# Fitting a nanobody to the strands of FimD

How does a protein grip a set of β-strands where greasy, polar and charged side chains lie side by side? It must cover the nonpolar surface without stranding a charge or a hydrogen-bonding group away from water. That is the problem posed by this site on FimD, an outer membrane usher protein of Gammaproteobacteria.

The target sequence: MRAIITVKRGDRPVPFGSVVREVQSGVTSMAGDDGQIYLSGLPLKGNLLIQWGDGKGSQCRANYSLPEESLKQAVVMATATCS

The starting nanobody: AVQLQASGGGFVQPGGSLRLSCAASGFTDDDYVMGWFRQAPGKEREFVSAINWYVGVKYYADSVKGRFTISRDNSKNTVYLQMNSLRAEDTATYYCARGRAELIPLFVRGDEDLVWGQGTQVTVSS

Here is the predicted structure of the unmutated complex.
Amino acid sequence: MRAIITVKRGDRPVPFGSVVREVQSGVTSMAGDDGQIYLSGLPLKGNLLIQWGDGKGSQCRANYSLPEESLKQAVVMATATCS
Amino acid sequence: AVQLQASGGGFVQPGGSLRLSCAASGFTDDDYVMGWFRQAPGKEREFVSAINWYVGVKYYADSVKGRFTISRDNSKNTVYLQMNSLRAEDTATYYCARGRAELIPLFVRGDEDLVWGQGTQVTVSS
Repeated sequence: MRAIITVKRGDRPVPFGSVVREVQSGVTSMAGDDGQIYLSGLPLKGNLLIQWGDGKGSQCRANYSLPEESLKQAVVMATATCS
Repeated sequence: AVQLQASGGGFVQPGGSLRLSCAASGFTDDDYVMGWFRQAPGKEREFVSAINWYVGVKYYADSVKGRFTISRDNSKNTVYLQMNSLRAEDTATYYCARGRAELIPLFVRGDEDLVWGQGTQVTVSS
């Protein structure tokens, strides 16, 4: 499944260039402009680890859950909050 | 095999603009990323910008964000890099590259077996 998940920390997008990993599947990506993260091969629900630096304060986690109808779309658009 | 042809380089004064093009030909995978790297004489090749082909998510190195804009034309299998507010330190050979979309962190590092085009020279000089 292909998705663009836009992820925010509070009201701010996750930093551009953040390294992204979906924990269960091991799928990886990187945060692009405006906190947009393109991922392919995702399960319908999962947990994203998002890292933008070397320190523990330079990461956050975002849960996402997508409806099964998402499997019928070429690319799914969603949002998540990272904390 | 995929082949990449970069064009649009040239000589320009500081503050000027150039638009690079990278046309892809050959057999292609449906889920890929294309982008630009640059290498100045005596320096390591560095990432400049990339775009996911299908979804259009854009990536920029910090040194060019706000000045360069990447875009694509799906009907022509072509990626463009609009370079504005050019500076002397932007002088380099610019290389187009293509990689797998799920491996974007490795693309940015240049660590995967990417498909590379020939370079196009950009020279910014007062």

All structures and binding outcomes here come from computed models of the complex, not from measurement. Residues are numbered sequentially along each chain, without an antibody scheme, and mutations are always in the binder.

## The CDR2 and CDR3 loops

Q: Should V55I/V57S/E102Q bind the target worse than the starting design?

A: Yes, it is predicted to bind worse. The binder's V55 and V57 both lie against target I4, with V55 also reaching target Y38 and V75. The variant cannot be placed reliably. Serine may give up useful nonpolar contact, but this step does not separate the mutations.

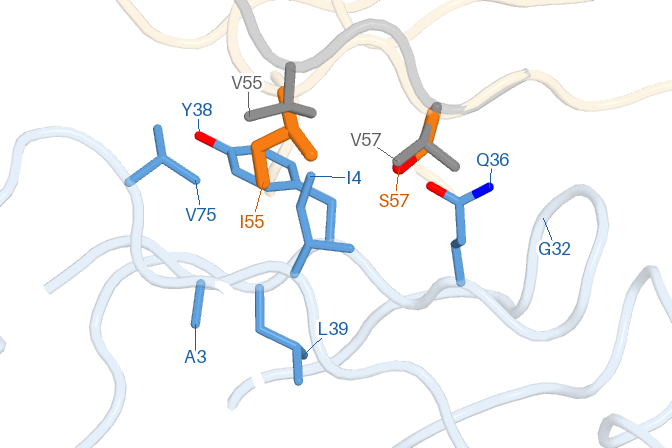
V55I/V57S laid onto the earlier pose, with old side chains gray, new ones orange, and target residues including I4, Q36 and Y38 blue. Only one of the repeated predictions is pictured each time, with dashes for its possible hydrogen bonds; the description keeps to bonds found in a majority of the models.

Q: Does Y54L/E102D/P105V disrupt association with the target?

A: No, predicted association improves, and this becomes the best design so far. Where binder Y54 only grazes target R2, leucine rests against R2 and V75. Valine at 105 keeps proline's contact with target S29 and adds M30, while position 102 stays peripheral. Better nonpolar fit is a plausible reason, though the credit belongs to the set.

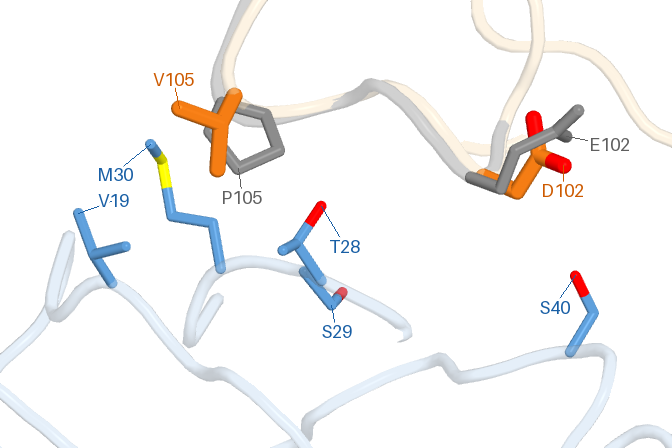
P105V/E102D near target S29, M30 and S40.

Q: What does L54F/Y59R/D102T do to affinity?

A: It lowers predicted affinity sharply. Binder Y59 lies over target M30 and G32, where arginine would bring a charge to largely nonpolar surface. With no dependable model of the variant, that explanation remains a guess.

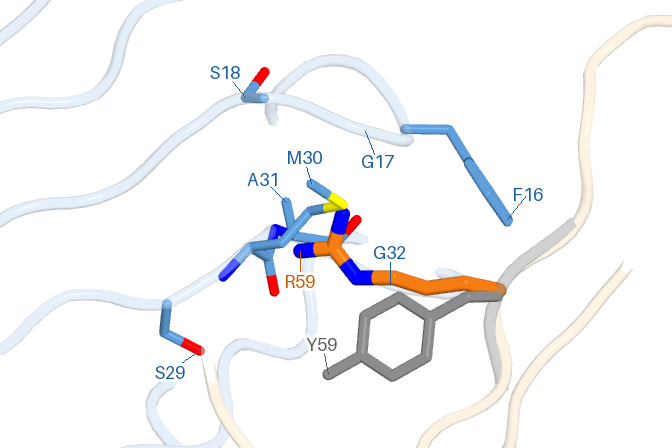
Y59R laid onto the earlier pose, near target F16, M30 and G32.

## Around the target's Y38

Q: Could D31Y/N52D/Y59L weaken the interaction?

A: Yes, a large weakening is predicted, and no clear binding arrangement emerges. Binder D31 forms a salt bridge with target R2 and a hydrogen bond with target Y38, which binder N52 also touches. Tyrosine cannot keep that salt bridge, although the new charge at 52 or the missing ring at 59 may matter too.

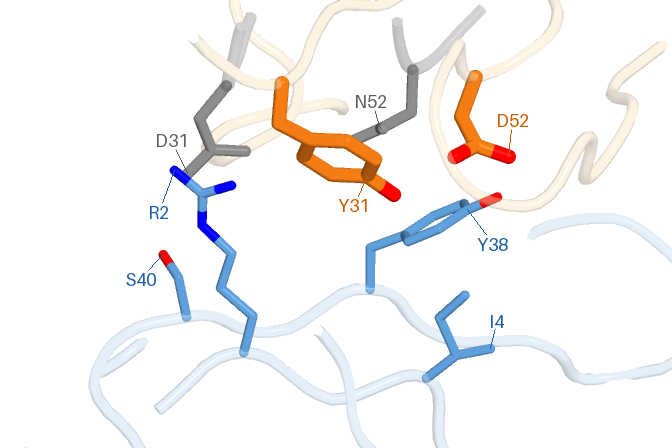
D31Y/N52D beside target R2, Y38 and S40.

Q: Should A101Y bind worse than the best design so far?

A: Yes, it is expected to bind far worse. Binder A101 sits against target Y38, and this mutation alone leaves the complex without a convincing orientation. The space probably accommodates a methyl group but not an aromatic ring.

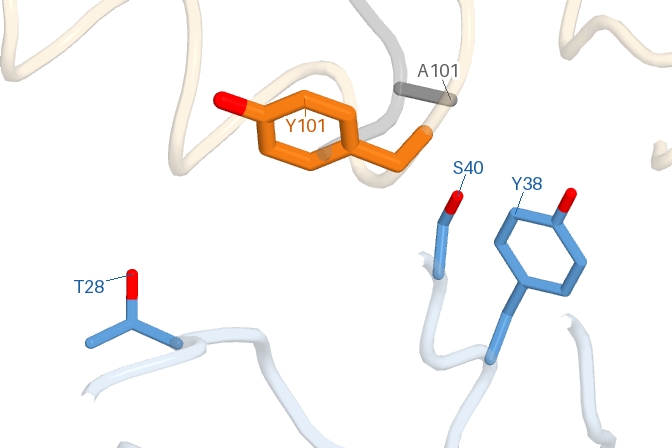
A101Y beside target T28, Y38 and S40.

Q: Does A101F/I104V/V105H disrupt association?

A: Yes, severely in the prediction, and the new contacts are uncertain. Another ring replaces the alanine beside target Y38, while binder I104 and V105, which cover target S29 and M30, change as well. Crowding at 101 would fit both this step and the previous one.

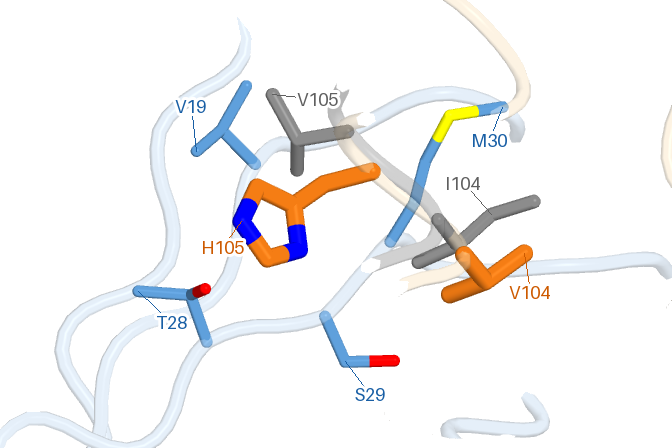
I104V/V105H near target V19, S29 and M30.

## CDR2 and the target's D33 to Y38

Q: What does K58D do to affinity?

A: It lowers the computed affinity. Position 58 keeps its backbone hydrogen bond to the backbone of target D33, but now places a negative side chain near that aspartate. Repulsion between like charges is the likely cost.

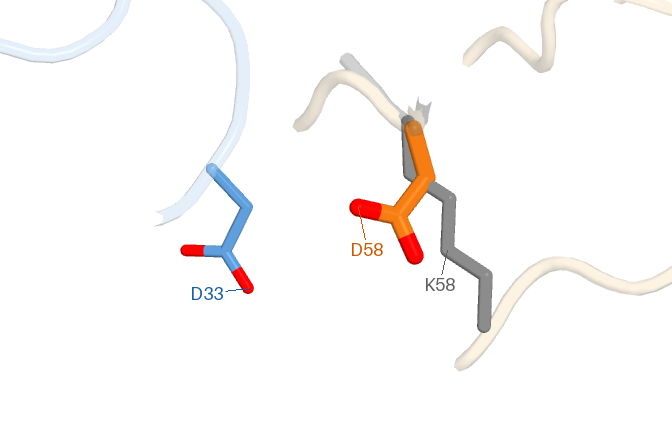
K58D beside target D33.

Q: Could K58H/I104K/V108L weaken the interaction?

A: Yes, it is predicted to weaken it greatly. Binder I104 and V108 both touch target M30, and a charged lysine seems a poor partner for methionine. The variant has no trustworthy placement, however, so the other mutations cannot be cleared.

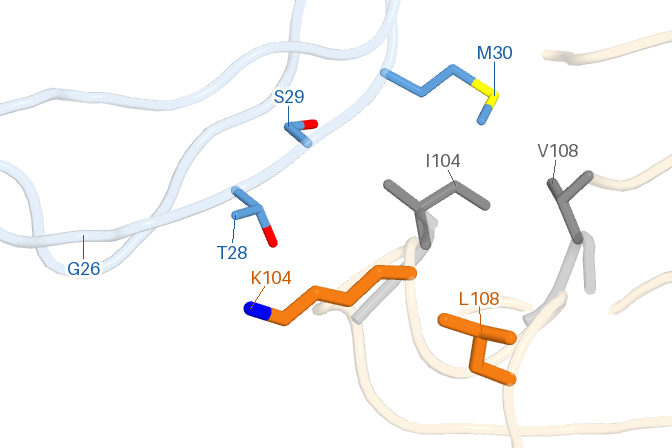
I104K/V108L laid onto the earlier pose, near target T28, S29 and M30.

Q: Should V57I bind worse than the best design so far?

A: No, it is predicted to bind far better, and we carry it forward. Valine here contacts target Q36, whereas isoleucine reaches I4 and Y38 too. Binder L54 also gains contact with target Y38. One extra carbon apparently fills a nonpolar gap, enough to outweigh losing the backbone bond from binder K58 to target D33 and the contact from binder Y59 to target G32.

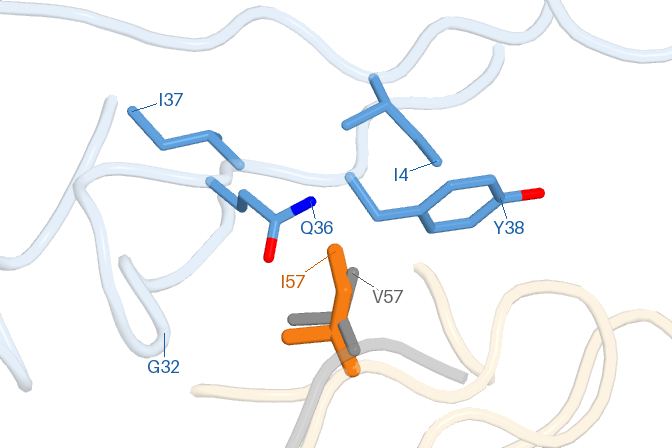
V57I among target I4, Q36 and Y38.

## The loops and their flanks

Q: Does Y32F/G99A/L106R disrupt association?

A: No, modelled association is about the same, and the mutations are not kept. None of these positions holds a steady contact with the target before or after. Binder V105 gains contact with target V19, to no evident benefit.

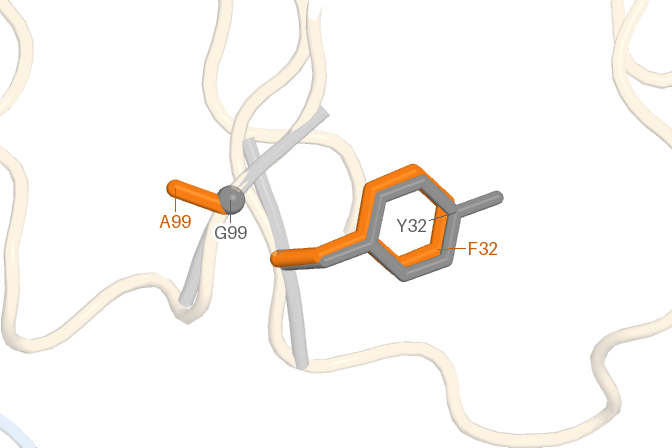
Y32F/G99A, with no target residue close enough to draw.

Q: What does N52W/L54Y/I57D do to affinity?

A: Predicted affinity falls steeply, with no reliable geometry for the complex. The replaced residues all touch target Y38. Larger rings may crowd that tyrosine, and aspartate would put a charge in the space that isoleucine appears to fill so well.

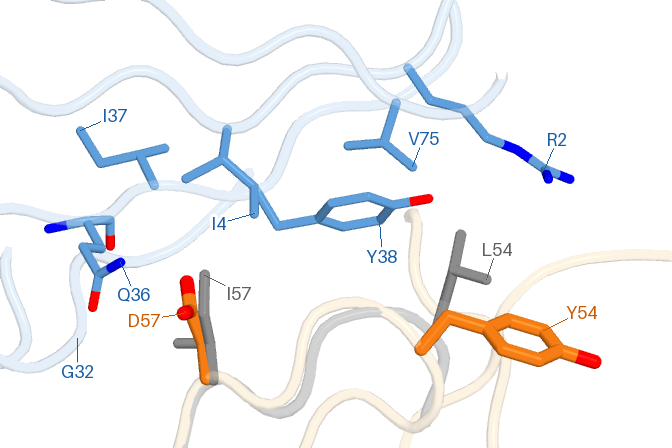
I57D/L54Y laid onto the earlier pose, near target R2, I4, Y38 and V75.

Q: Could D31F/D102S/V105L weaken the interaction?

A: Yes, weaker binding is expected. Phenylalanine at 31 still touches target R2, but loses the salt bridge and the hydrogen bond to target Y38. Binder N52 and L54 lose contacts as well, and S102 stays peripheral. Leucine at 105 settles against target V19, S29 and M30, and binder K58 regains its backbone bond, but these gains seemingly cannot repay the losses.

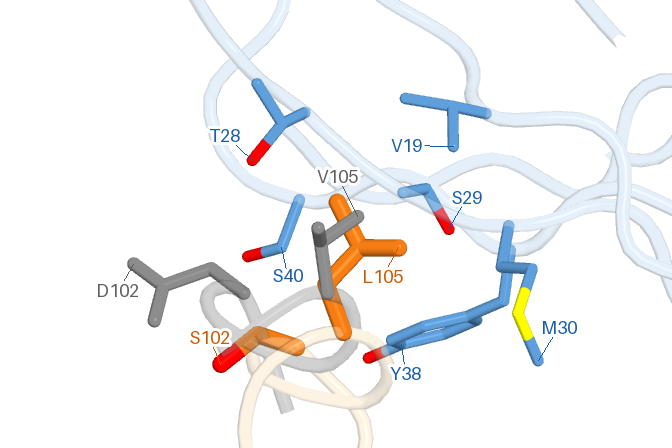
V105L/D102S near target V19, S29, M30 and S40.

Q: Should D111G bind worse than the best design so far?

A: No, predicted binding is about the same, so we leave D111 in place. Neither aspartate nor glycine at this position makes lasting contact with the target.

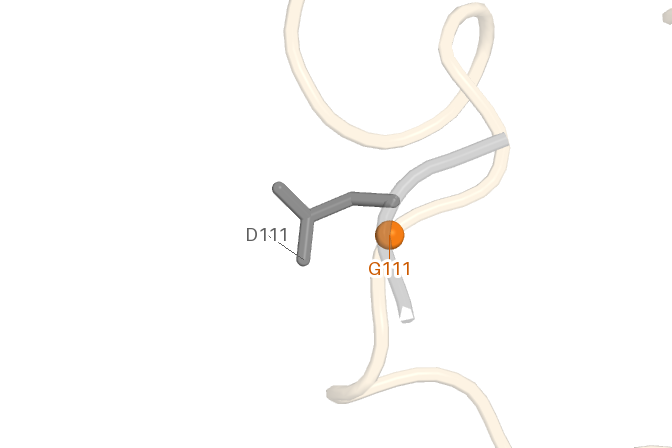
D111G, with no target residue near enough to show.

Q: Does L54D disrupt association?

A: Yes, predicted association suffers badly. Leucine lies against target R2, Y38 and V75, and aspartate trades all that for a salt bridge with R2. Meanwhile binder D31 loses its own bridge to that arginine, and binder N52 loses touch with target Y38. The new acid appears to compete for a partner already taken.

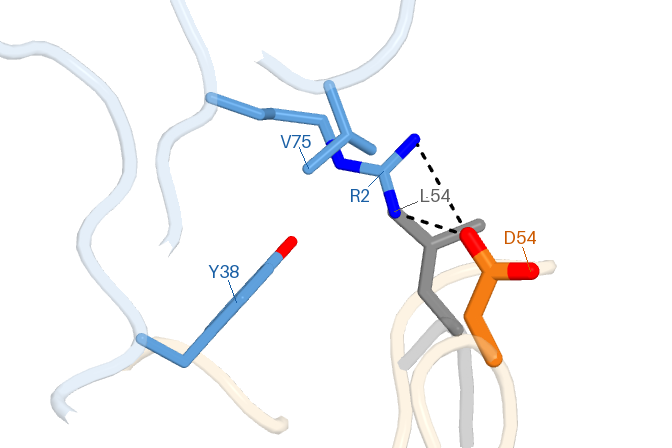
L54D beside target R2, Y38 and V75.

## Around the target's M30 and S40

Q: What does Y59F/D102T/I104F do to affinity?

A: It greatly lowers modelled affinity and leaves the binding mode unresolved. Binder Y59 and I104 both meet target M30; one loses a hydroxyl and the other gains bulk, while position 102 loses its charge. Any of these could be responsible.

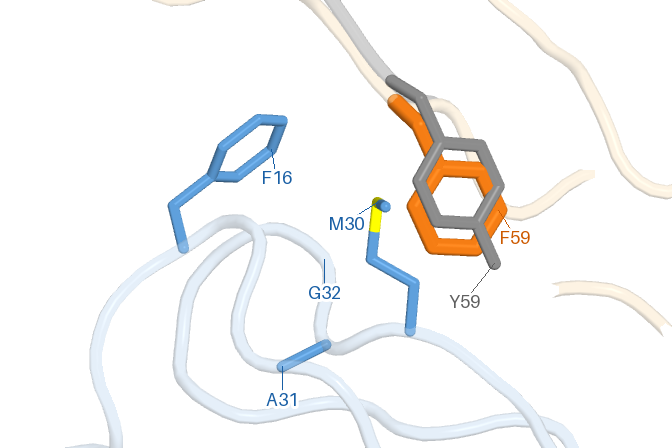
Y59F near target F16, M30 and G32.

Q: Could L54Y/Y59T/I104L weaken the interaction?

A: Yes, the predicted loss is large. This step removes the leucine lying against target R2, Y38 and V75 and reshapes side chains beside target M30. Poorer fit at either patch is plausible, but the variant's structure is too uncertain to tell.

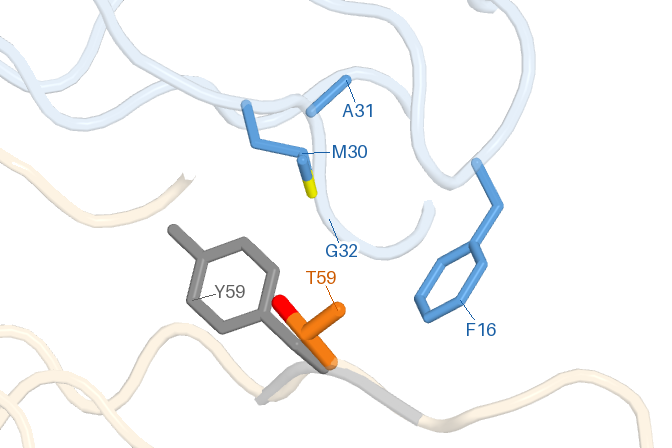
Y59T laid onto the earlier pose, near target F16, M30 and G32.

Q: Should A101V/D102P/V108E bind worse than the best design so far?

A: Yes, far worse by prediction, with no credible placement on the target. Valine may crowd target Y38, proline restricts the loop's backbone, and glutamate brings charge to a nonpolar contact with target M30. We cannot apportion the blame.

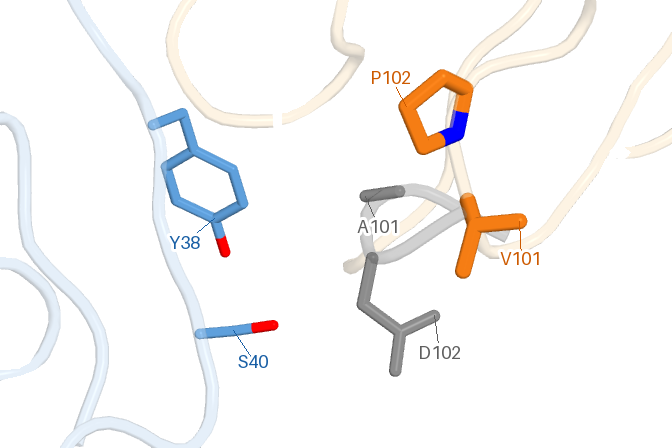
D102P/A101V laid onto the earlier pose, beside target Y38 and S40.

Q: Does D102I disrupt association?

A: Yes, computed association is much poorer. Both side chains only brush target T28 and S40, so local contacts do not explain it. Elsewhere binder K65 loses a salt bridge with target D33, while binder Y59 and V105 gain contacts. Perhaps the greasy, branched residue alters how the nanobody sits.

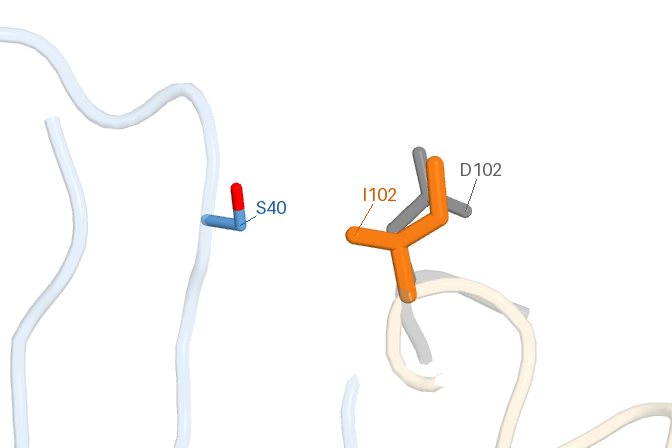
D102I beside target S40.

Q: What does G99A/D102E/L106R do to affinity?

A: Predicted affinity holds about steady, and the mutations are not adopted. Positions 99 and 106 still lack steady target contact, and glutamate skims target T28 and S40 as aspartate does. Either acid seems acceptable at 102.

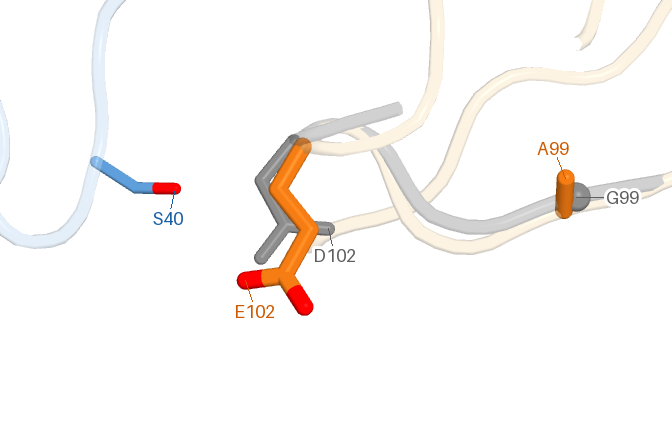
D102E/G99A with target S40.

## The whole interface

The best design overall carries Y54L/V57I/E102D/P105V. It is predicted to bind far better than the starting nanobody, with moderate confidence in the modelled interface.

Its sequence: AVQLQASGGGFVQPGGSLRLSCAASGFTDDDYVMGWFRQAPGKEREFVSAINWLVGIKYYADSVKGRFTISRDNSKNTVYLQMNSLRAEDTATYYCARGRADLIVLFVRGDEDLVWGQGTQVTVSS

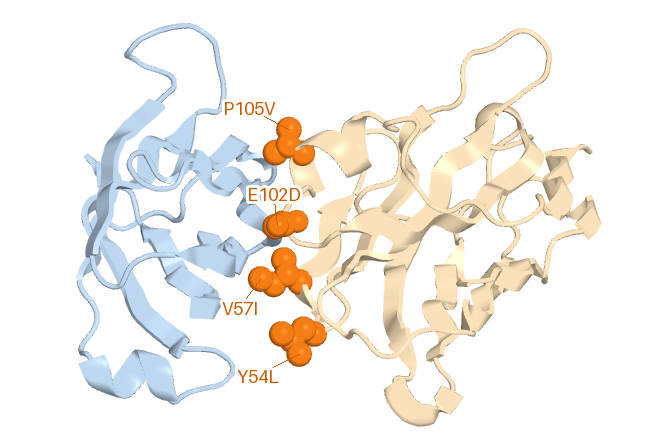
The final complex, with the target pale blue, the binder pale orange and side chains that differ from the start as orange spheres.

So what does this target want? The predictions favor aliphatic side chains at binder positions 54, 55 and 57, covering the patch formed by target I4, Y38 and V75. Isoleucine at 57 is the clearest individual gain. Around target Y38 they also favor a small residue at binder position 101, with binder N52 retained and binder D31 supplying a hydrogen bond as well as the salt bridge to target R2.

Binder Y59, I104 and V108 cover target M30, and the predictions favor keeping these uncharged contacts, although none is tested alone. The framework takes part too: binder Y60 and K65 meet target F16, and that lysine pairs with target D33. At position 102, an acid is favored despite its slight contact.

The predictions argue against a ring at 101, an acid at 54 or 58, and isoleucine at 102. Changes away from the contact surface offer little, and a new salt bridge can be a poor trade when it displaces an existing one and gives up nonpolar fit.